The target was a DUF86 domain-containing protein from Candidatus Parvarchaeota, possibly one domain of a longer chain. Its site combined helices and loops, with nonpolar side chains lying among acidic ones.

Target sequence: MNNETIKDRILEKSLDLERFSKELAQVLPKTQEEYKKSNILVKSTVERRLQLISDTEIDILAILYKELNLKVVGEDLSLIAAFSEIFKDNVNEKIRKLRDIRNKLIHEYKSEKFDEEVFKIANENLNENDIISGIKHLIA

Starting 77-residue minibinder: SDAKEADIQRKYLEILALGRYVIEQAEAEGAKSERLRAQLRVVLGSMRSAVKDPDLKEKAKSPEFQAALARVEELLQ

A model of the two together, with the target as the first chain:
């Protein structure tokens, strides 16, 4: 990485990822059944944290893509796929799964099956150390 | 629809053009810089994704796309 200002921006966003995942861990009920029965404030807070985590991940990938002086960035899922040969397989898949649910969160209608999916994905994103480690390695 | 097909064609051409651009840079420089190797890996990811994508996979079978893909793989060895 050849621009210290860009590295600083990426590191700042990595701190945001860490903060958002810790906040998610503080609010997420311990079980799927507790989550399904939780009130709208709990569910809204969980959903918002998932959105913040995913948006921050995409922001970082977009900065990295542009810093590599590559052409116009495509759709978010195409951007994630472009990094599939850079991150470990499980890391890239984790980013993709969160982005998929984040895009569904924008949809107006929700169901109990959707709550189960949200809880599963939220439970996989209670810390982002694997993603942050990969990002720091790339910009070192 | 015509709008969807145009979007698919645009995505295909963008990936192919990106591949050719990075290949050209790698051939000129000898593919030794860490930046260039990162560019090649990003291109590789995009091209392999296109091979599997329901919308792009038929276009990715083209000889020019397959040749570019093979060249990117070779340059990363």
């Amino acid at each position: 990485m050849n621009n210290e200002t860009i590295k600083d921006r990426i590191l700042e966003k990595s701190l945001d990822l860490e903060r958002f995942s810790k906040e998610l861990a503080q609010v997420l009920p311990k079980t799927q059944e507790e989550y399904k029965k939780s009130n709208i404030l709990v569910k809204s807070t969980v959903e918002r944290r998932l959105q913040l985590i995913s948006d921050t991940e995409i922001d970082i990938l977009a900065i990295l893509y542009k810093e590599l002086n590559l052409k116009v960035v495509g759709e978010d899922l195409s951007l994630i796929a472009a990094f599939s040969e850079i991150f470990k397989d499980n890391v890239n898949e984790k980013i993709r799964k969160l982005r998929d649910i984040r895009n569904k969160l924008i949809h107006e209608y929700k169901s109990e099956k959707f709550d189960e999916e949200v809880f599963k994905i939220a439970n996989e994103n209670l810390n982002e150390n694997d993603i942050i480690s990969g990002i720091k390695h790339l910009i070192a | 629809s015509d709008a969807k097909e145009a979007d698919i064609q645009r995505k295909y051409l963008e990936i192919l053009a990106l591949g050719r651009y990075v290949i050209e840079q790698a051939e000129a420089e000898g593919a030794k810089s860490e930046r260039l190797r990162a560019q090649l890996r990003v291109v590789l990811g995009s091209m392999r994704s296109a091979v599997k994508d329901p919308d792009l996979k038929e276009k990715a079978k083209s000889p020019e796309f397959q040749a570019a893909l093979a060249r990117v793989e070779e340059l990363l060895q």

All structures and binding effects described here were predicted by computation, not measured. Each mutant was compared with its parent, the best design up to that point.

The first mutation was Arg35Leu, in binder helix 2, where arginine hydrogen-bonded to the target's Glu67 backbone and lay against Leu68. It produced essentially unaltered predicted binding and was not kept. Leucine held Leu68 without the hydrogen bond, suggesting that the bond contributed little.

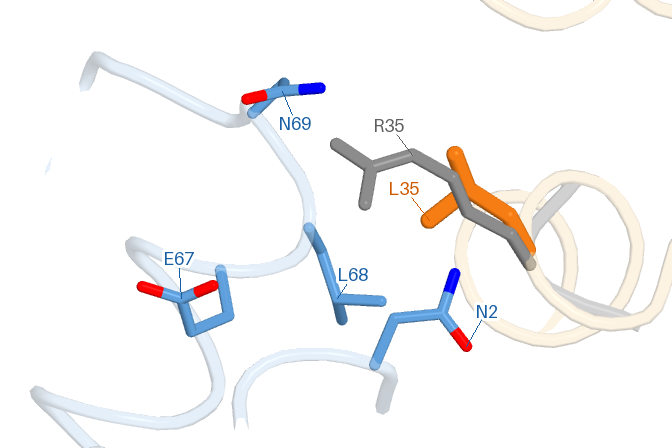
Arg35Leu beside target Glu67 and Leu68, with the old side chain gray, the new one orange and target residues blue. In every panel, a dashed line is a polar contact in that particular model; the description keeps to bonds found in a majority of the models.

Tyr21Phe, Arg35Gln, Gln39Pro and Arg41Lys came together. Tyr21 had grazed target Asn69, Arg35 and Gln39 had bonded to the target backbone, and Arg41 had rested on target Ile86. Modelled binding was impaired, and no reliable pose emerged. Proline may have disturbed helix 2, but its effect was not isolated.

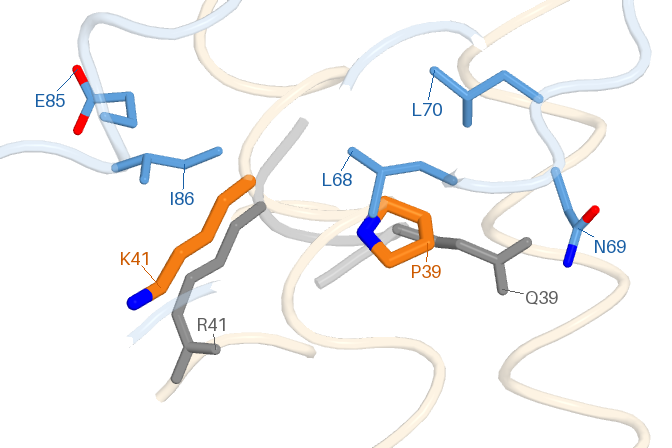
Arg41Lys and Gln39Pro with target Leu68, Glu85 and Ile86.

Val43Gly removed a helix 2 side chain that had no lasting target contact. This mutant was expected to bind more strongly and became the parent. Glycine made no lasting contact either, leaving the gain unexplained.

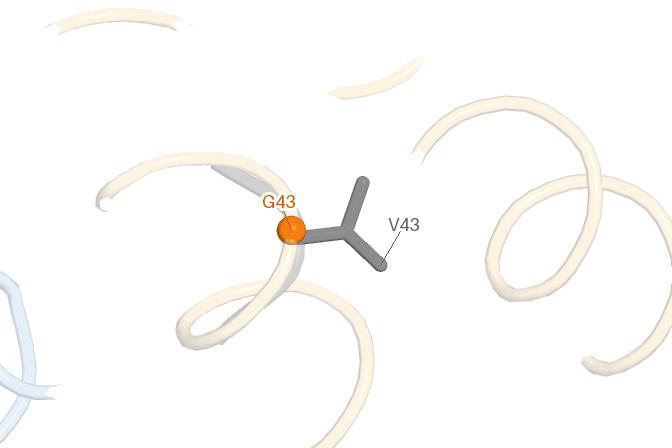
Val43Gly, with no target residue near enough to draw.

Ser46Ala removed a helix 2 hydroxyl where serine brushed target Ala81 and Ala82. The complex showed about the same computed binding, and the parent stayed. Alanine nevertheless settled against Ala82, and binder Val42 gained contact with target Phe83 and Ile86.

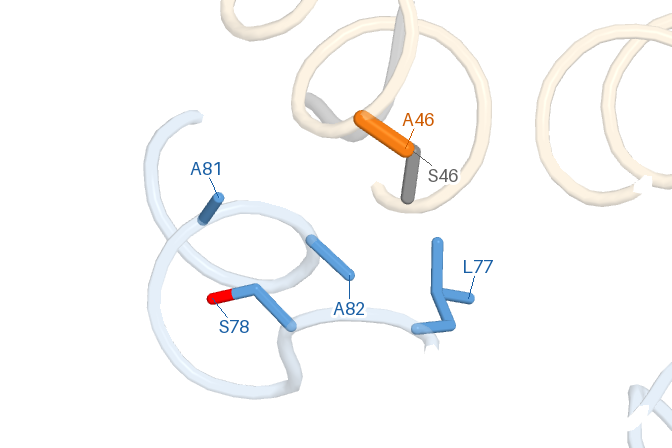
Ser46Ala near target Ala81 and Ala82.

Arg10Lys and Lys11His, at helix 1 positions then lacking steady contacts, were combined with Gln39Ser and Leu44Phe, at positions touching target Leu68 and Glu85 respectively. The predicted result was a large loss. His11 bonded to target Ser78 and Phe44 stayed on Glu85, while Ser39 kept the backbone bond to Leu68 but lost the packing. That may have mattered, though no single mutation could be blamed.

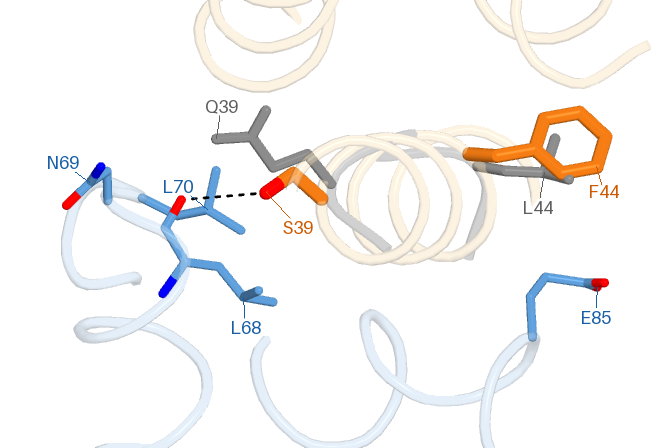
Gln39Ser and Leu44Phe with target Leu68 and Glu85.

Ser46Thr added a methyl group to the serine beside target Ala81 and Ala82. It produced little change in modelled binding and was set aside. Threonine met target Val73 instead, apparently an even exchange.

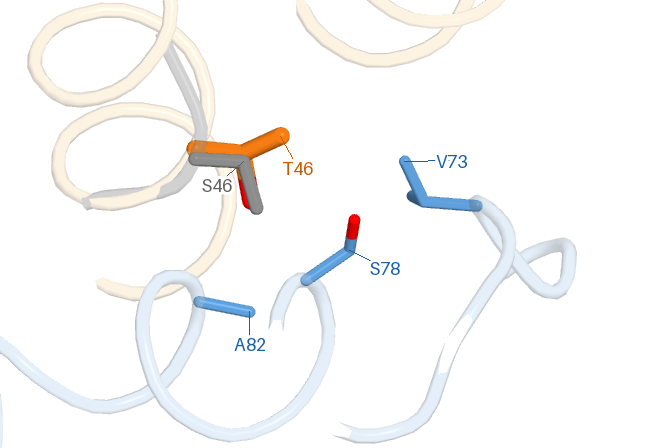
Ser46Thr among target Val73, Ser78 and Ala82.

Arg48Asp reversed the charge of a helix 2 residue salt-bridged to target Glu85. Predicted binding was impaired. Aspartate placed one carboxylate near another, probably turning attraction into repulsion.

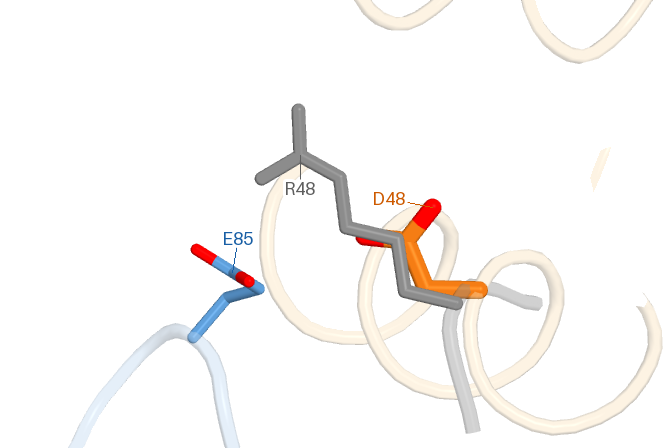
Arg48Asp opposite target Glu85.

Arg48Gln replaced the same salt-bridging arginine with a neutral amide. This mutant was also expected to bind less strongly. Glutamine scarcely reached target Glu85, implying that avoiding repulsion was insufficient and that the salt bridge itself was useful.

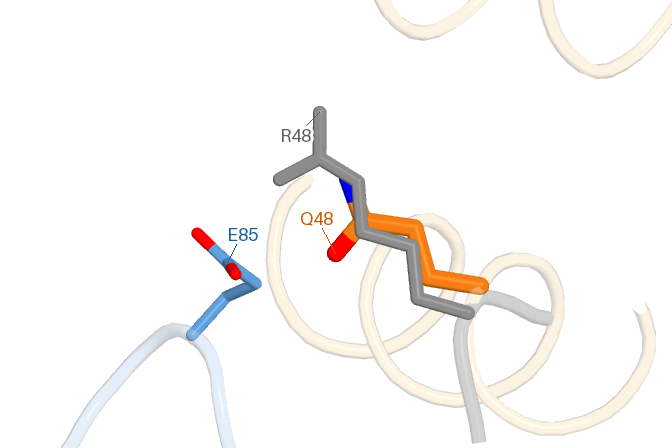
Arg48Gln opposite target Glu85.

Arg41Ile put a branched hydrocarbon where arginine lay across target Glu85 and Ile86. The complex showed improved computed binding, and the mutation was carried forward. Isoleucine only skimmed those residues and target Ala82, but binder Val42 gained contact with target Phe83, Ser46 with target Ala82, and Arg10 formed a salt bridge with target Glu75. A more compact residue may have let its neighbors seat better.

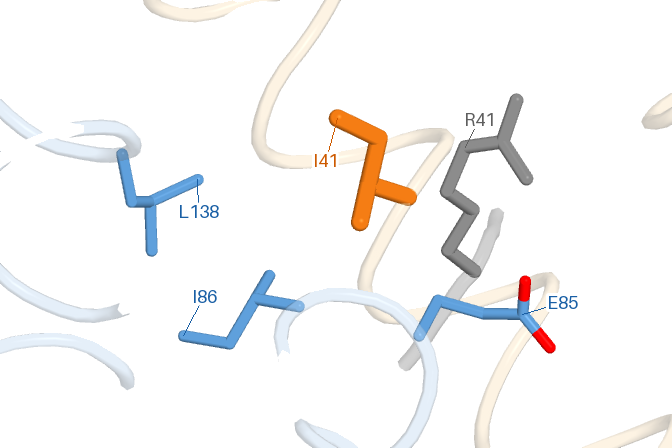
Arg41Ile near target Glu85, Ile86 and Leu138.

Ser46Ala was tried again in this parent, whose serine now rested on target Ala82. The result was a predicted gain, and alanine was retained. It kept the Ala82 contact while helix 1 changed partners: Leu18 reached target Leu77, Arg10 switched from target Glu75 to Asp76, and Lys11 lost its bridge to Glu75. Binder Asp7 left the like-charged Glu75, although binder Glu14 approached Asp76. The value of alanine apparently depended on the surrounding interface.

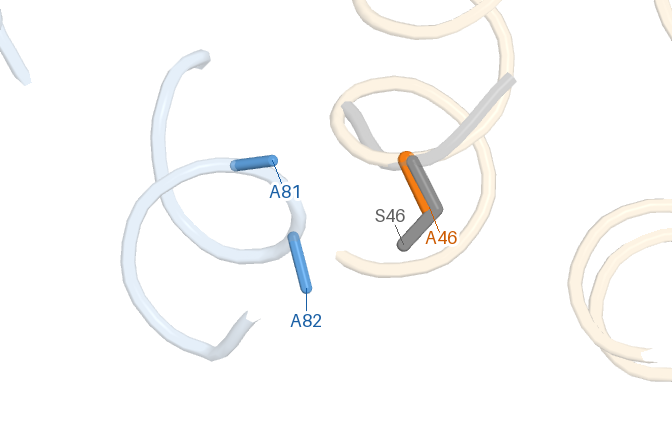
Ser46Ala beside target Ala81 and Ala82.

Ala46His exchanged the methyl group on target Ala82 for a ring. It produced weaker modelled binding. Histidine touched target Leu77, Ser78, Ala81 and Ala82, but binder Leu18 lost Leu77, and binder Tyr21 and Ser49 lost hydrogen bonds to the target backbone. Local bulk seemed to cost contacts elsewhere.

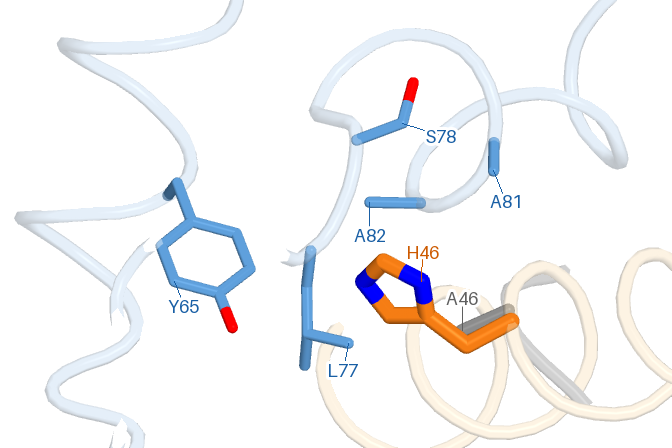
Ala46His among target Leu77, Ser78, Ala81 and Ala82.

Ile15Leu moved the branch point of a helix 1 side chain lying against target Leu77. Predicted binding was impaired. Leucine made no steady target contact, and binder Arg10, Tyr21 and Ser49 also lost interactions, suggesting that shape mattered here beyond hydrophobicity.

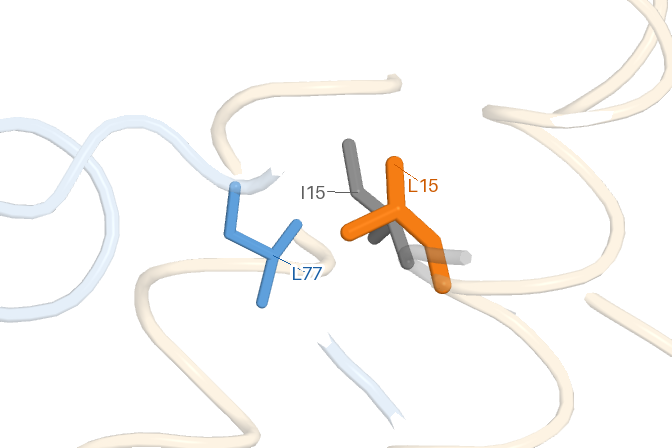
Ile15Leu near target Leu77.

Ile41Tyr introduced an aromatic ring where isoleucine lightly touched target Ala82, Glu85, Ile86 and Leu138. The mutant was expected to bind far less strongly. Tyrosine pressed on Glu85 and Ile86, while binder Leu18, Tyr21 and Gln39 lost packing against target Leu77, Val72 and Leu68 respectively. The rigid ring may have propped the surfaces apart.

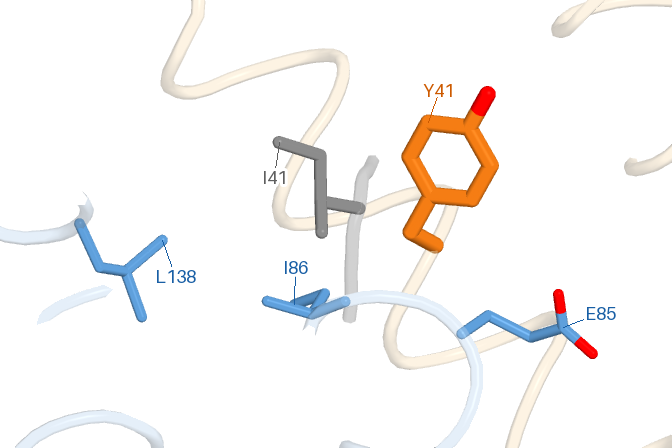
Ile41Tyr with target Glu85, Ile86 and Leu138.

Ala46Trp put the largest side chain in place of the alanine on target Ala82. The complex showed impaired computed binding. Tryptophan spread over target Tyr65, Val72, Leu77, Ala81 and Ala82 and bonded to the Ser78 backbone. As with histidine, however, binder Leu18 lost Leu77 and Tyr21 lost its bond to the target's Asn69 backbone, consistent with crowding.

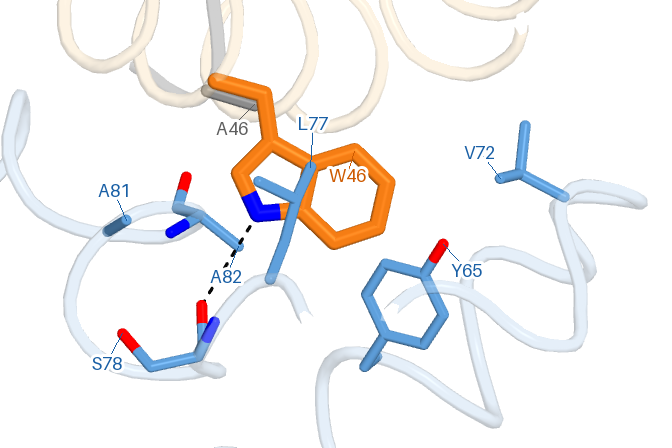
Ala46Trp among target Tyr65, Val72, Leu77 and Ala82.

Ile15Thr, Glu29Leu, Ala38Lys and Lys57Ala were made together. Ile15 had touched target Leu77, and Ala38 target Leu68 and Leu138; the other two had no steady partners. The result was a predicted gain, and all four entered the parent. Lys38 kept alanine's contacts and added a hydrogen bond to the Leu138 backbone, whereas Thr15 only grazed Leu77. Binder Glu14 gained a bond to the target's Glu75 backbone, and Leu18 reached target Val73. These additions plausibly helped, but the credit could not be divided among the mutations.

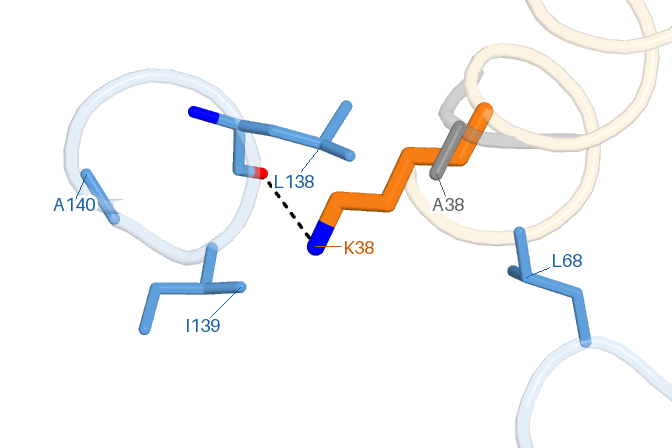
Ala38Lys with target Leu68 and Leu138.

Gly45Tyr added a ring to helix 2 where glycine lay close to target Ala81, Ala82, Ser84 and Glu85. It produced much weaker predicted binding. The binder could not be placed with confidence, perhaps because this close approach left no room for tyrosine.

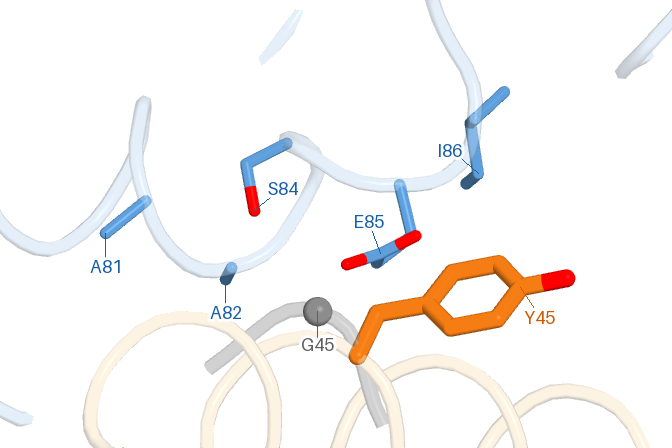
Gly45Tyr with target Ala81, Ala82, Ser84 and Glu85.

Ala17Glu placed a charge on helix 1 where alanine brushed target Val73. Modelled binding was severely impaired. Glutamate formed a salt bridge with target Lys71, as did Lys11 with target Glu75, but Arg10 lost target Asp76, and Glu14 lost target Gly74 and the Glu75 backbone. The new pairings may have drawn the helix out of a better position along the loop.

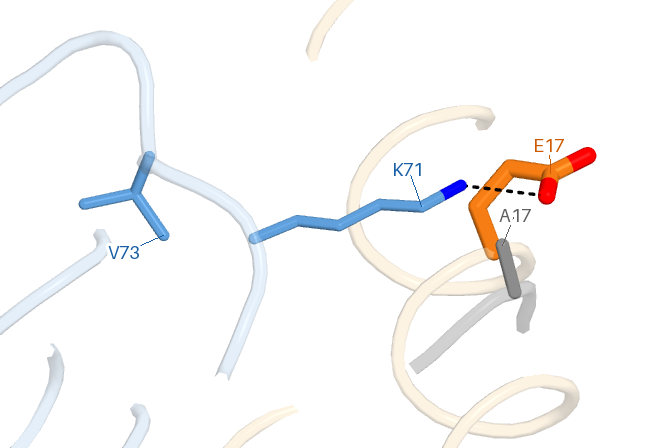
Ala17Glu near target Lys71 and Val73.

Lys11Tyr, Ala17Leu, Ile41Leu and Arg48Asp were combined. The first three positions had lightly touched target Asp76, Val73 and the Ile86 region respectively, while Arg48 paired with target Glu85. The mutant was expected to bind far less strongly and gave no dependable pose. Arg48Asp had been unfavorable alone and probably contributed, but the parts played by the others remained unknown.

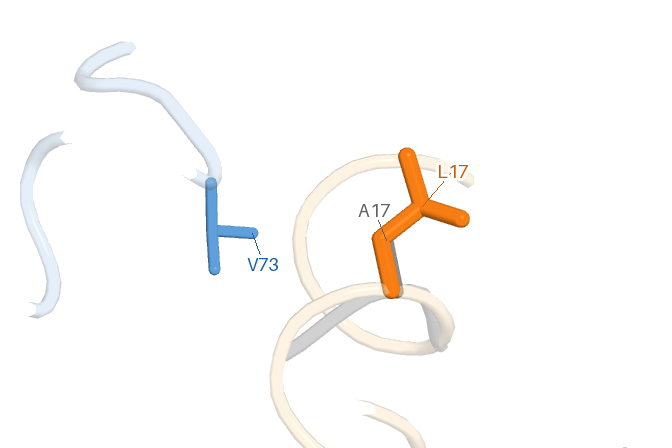
Ala17Leu near target Val73, with the mutant laid onto the parent's pose.

The best design overall carried Ile15Thr, Glu29Leu, Ala38Lys, Arg41Ile, Val43Gly, Ser46Ala and Lys57Ala. It was predicted to bind far better than the starting design, through a confidently modelled interface.

Final sequence: SDAKEADIQRKYLETLALGRYVIEQAEALGAKSERLRKQLIVGLGAMRSAVKDPDLAEKAKSPEFQAALARVEELLQ

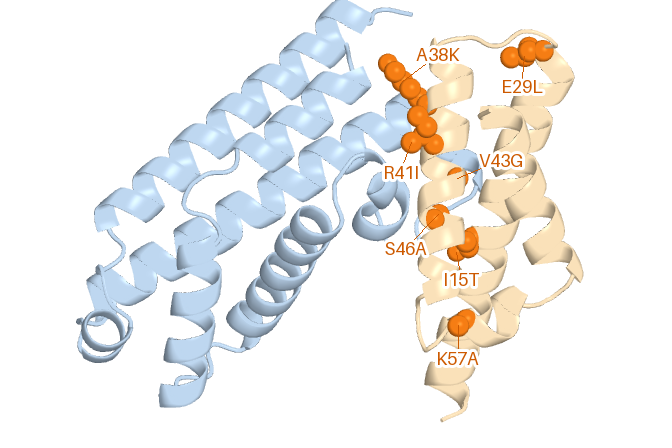
The final complex, with the target pale blue, the binder pale orange and side chains that differ from the start as orange spheres.

For this target, the predictions favored a nonpolar center with polar contacts around it. Binder Val42 sat against target Tyr65, Leu70, Ala82 and Phe83, while Leu18 and Tyr21 covered target Leu70, Val72, Val73 and Leu77. Binder Glu14, Tyr21, Arg35, Lys38, Gln39 and Ser49 hydrogen-bonded to the target backbone, although the Arg35 bond appeared dispensable. Arginine was preferred at position 48, opposite target Glu85, and Arg10 similarly met target Asp76.

The predictions also favored compact binder residues: glycine at 43 and 45, alanine at 46, isoleucine at 41, alanine over glutamate at 17, and possibly a beta-branched residue at 15. They argued against rings at 41, 45 and 46, against removing the positive charge at 48, and against new local contacts made at the expense of helix 1's hold on the target.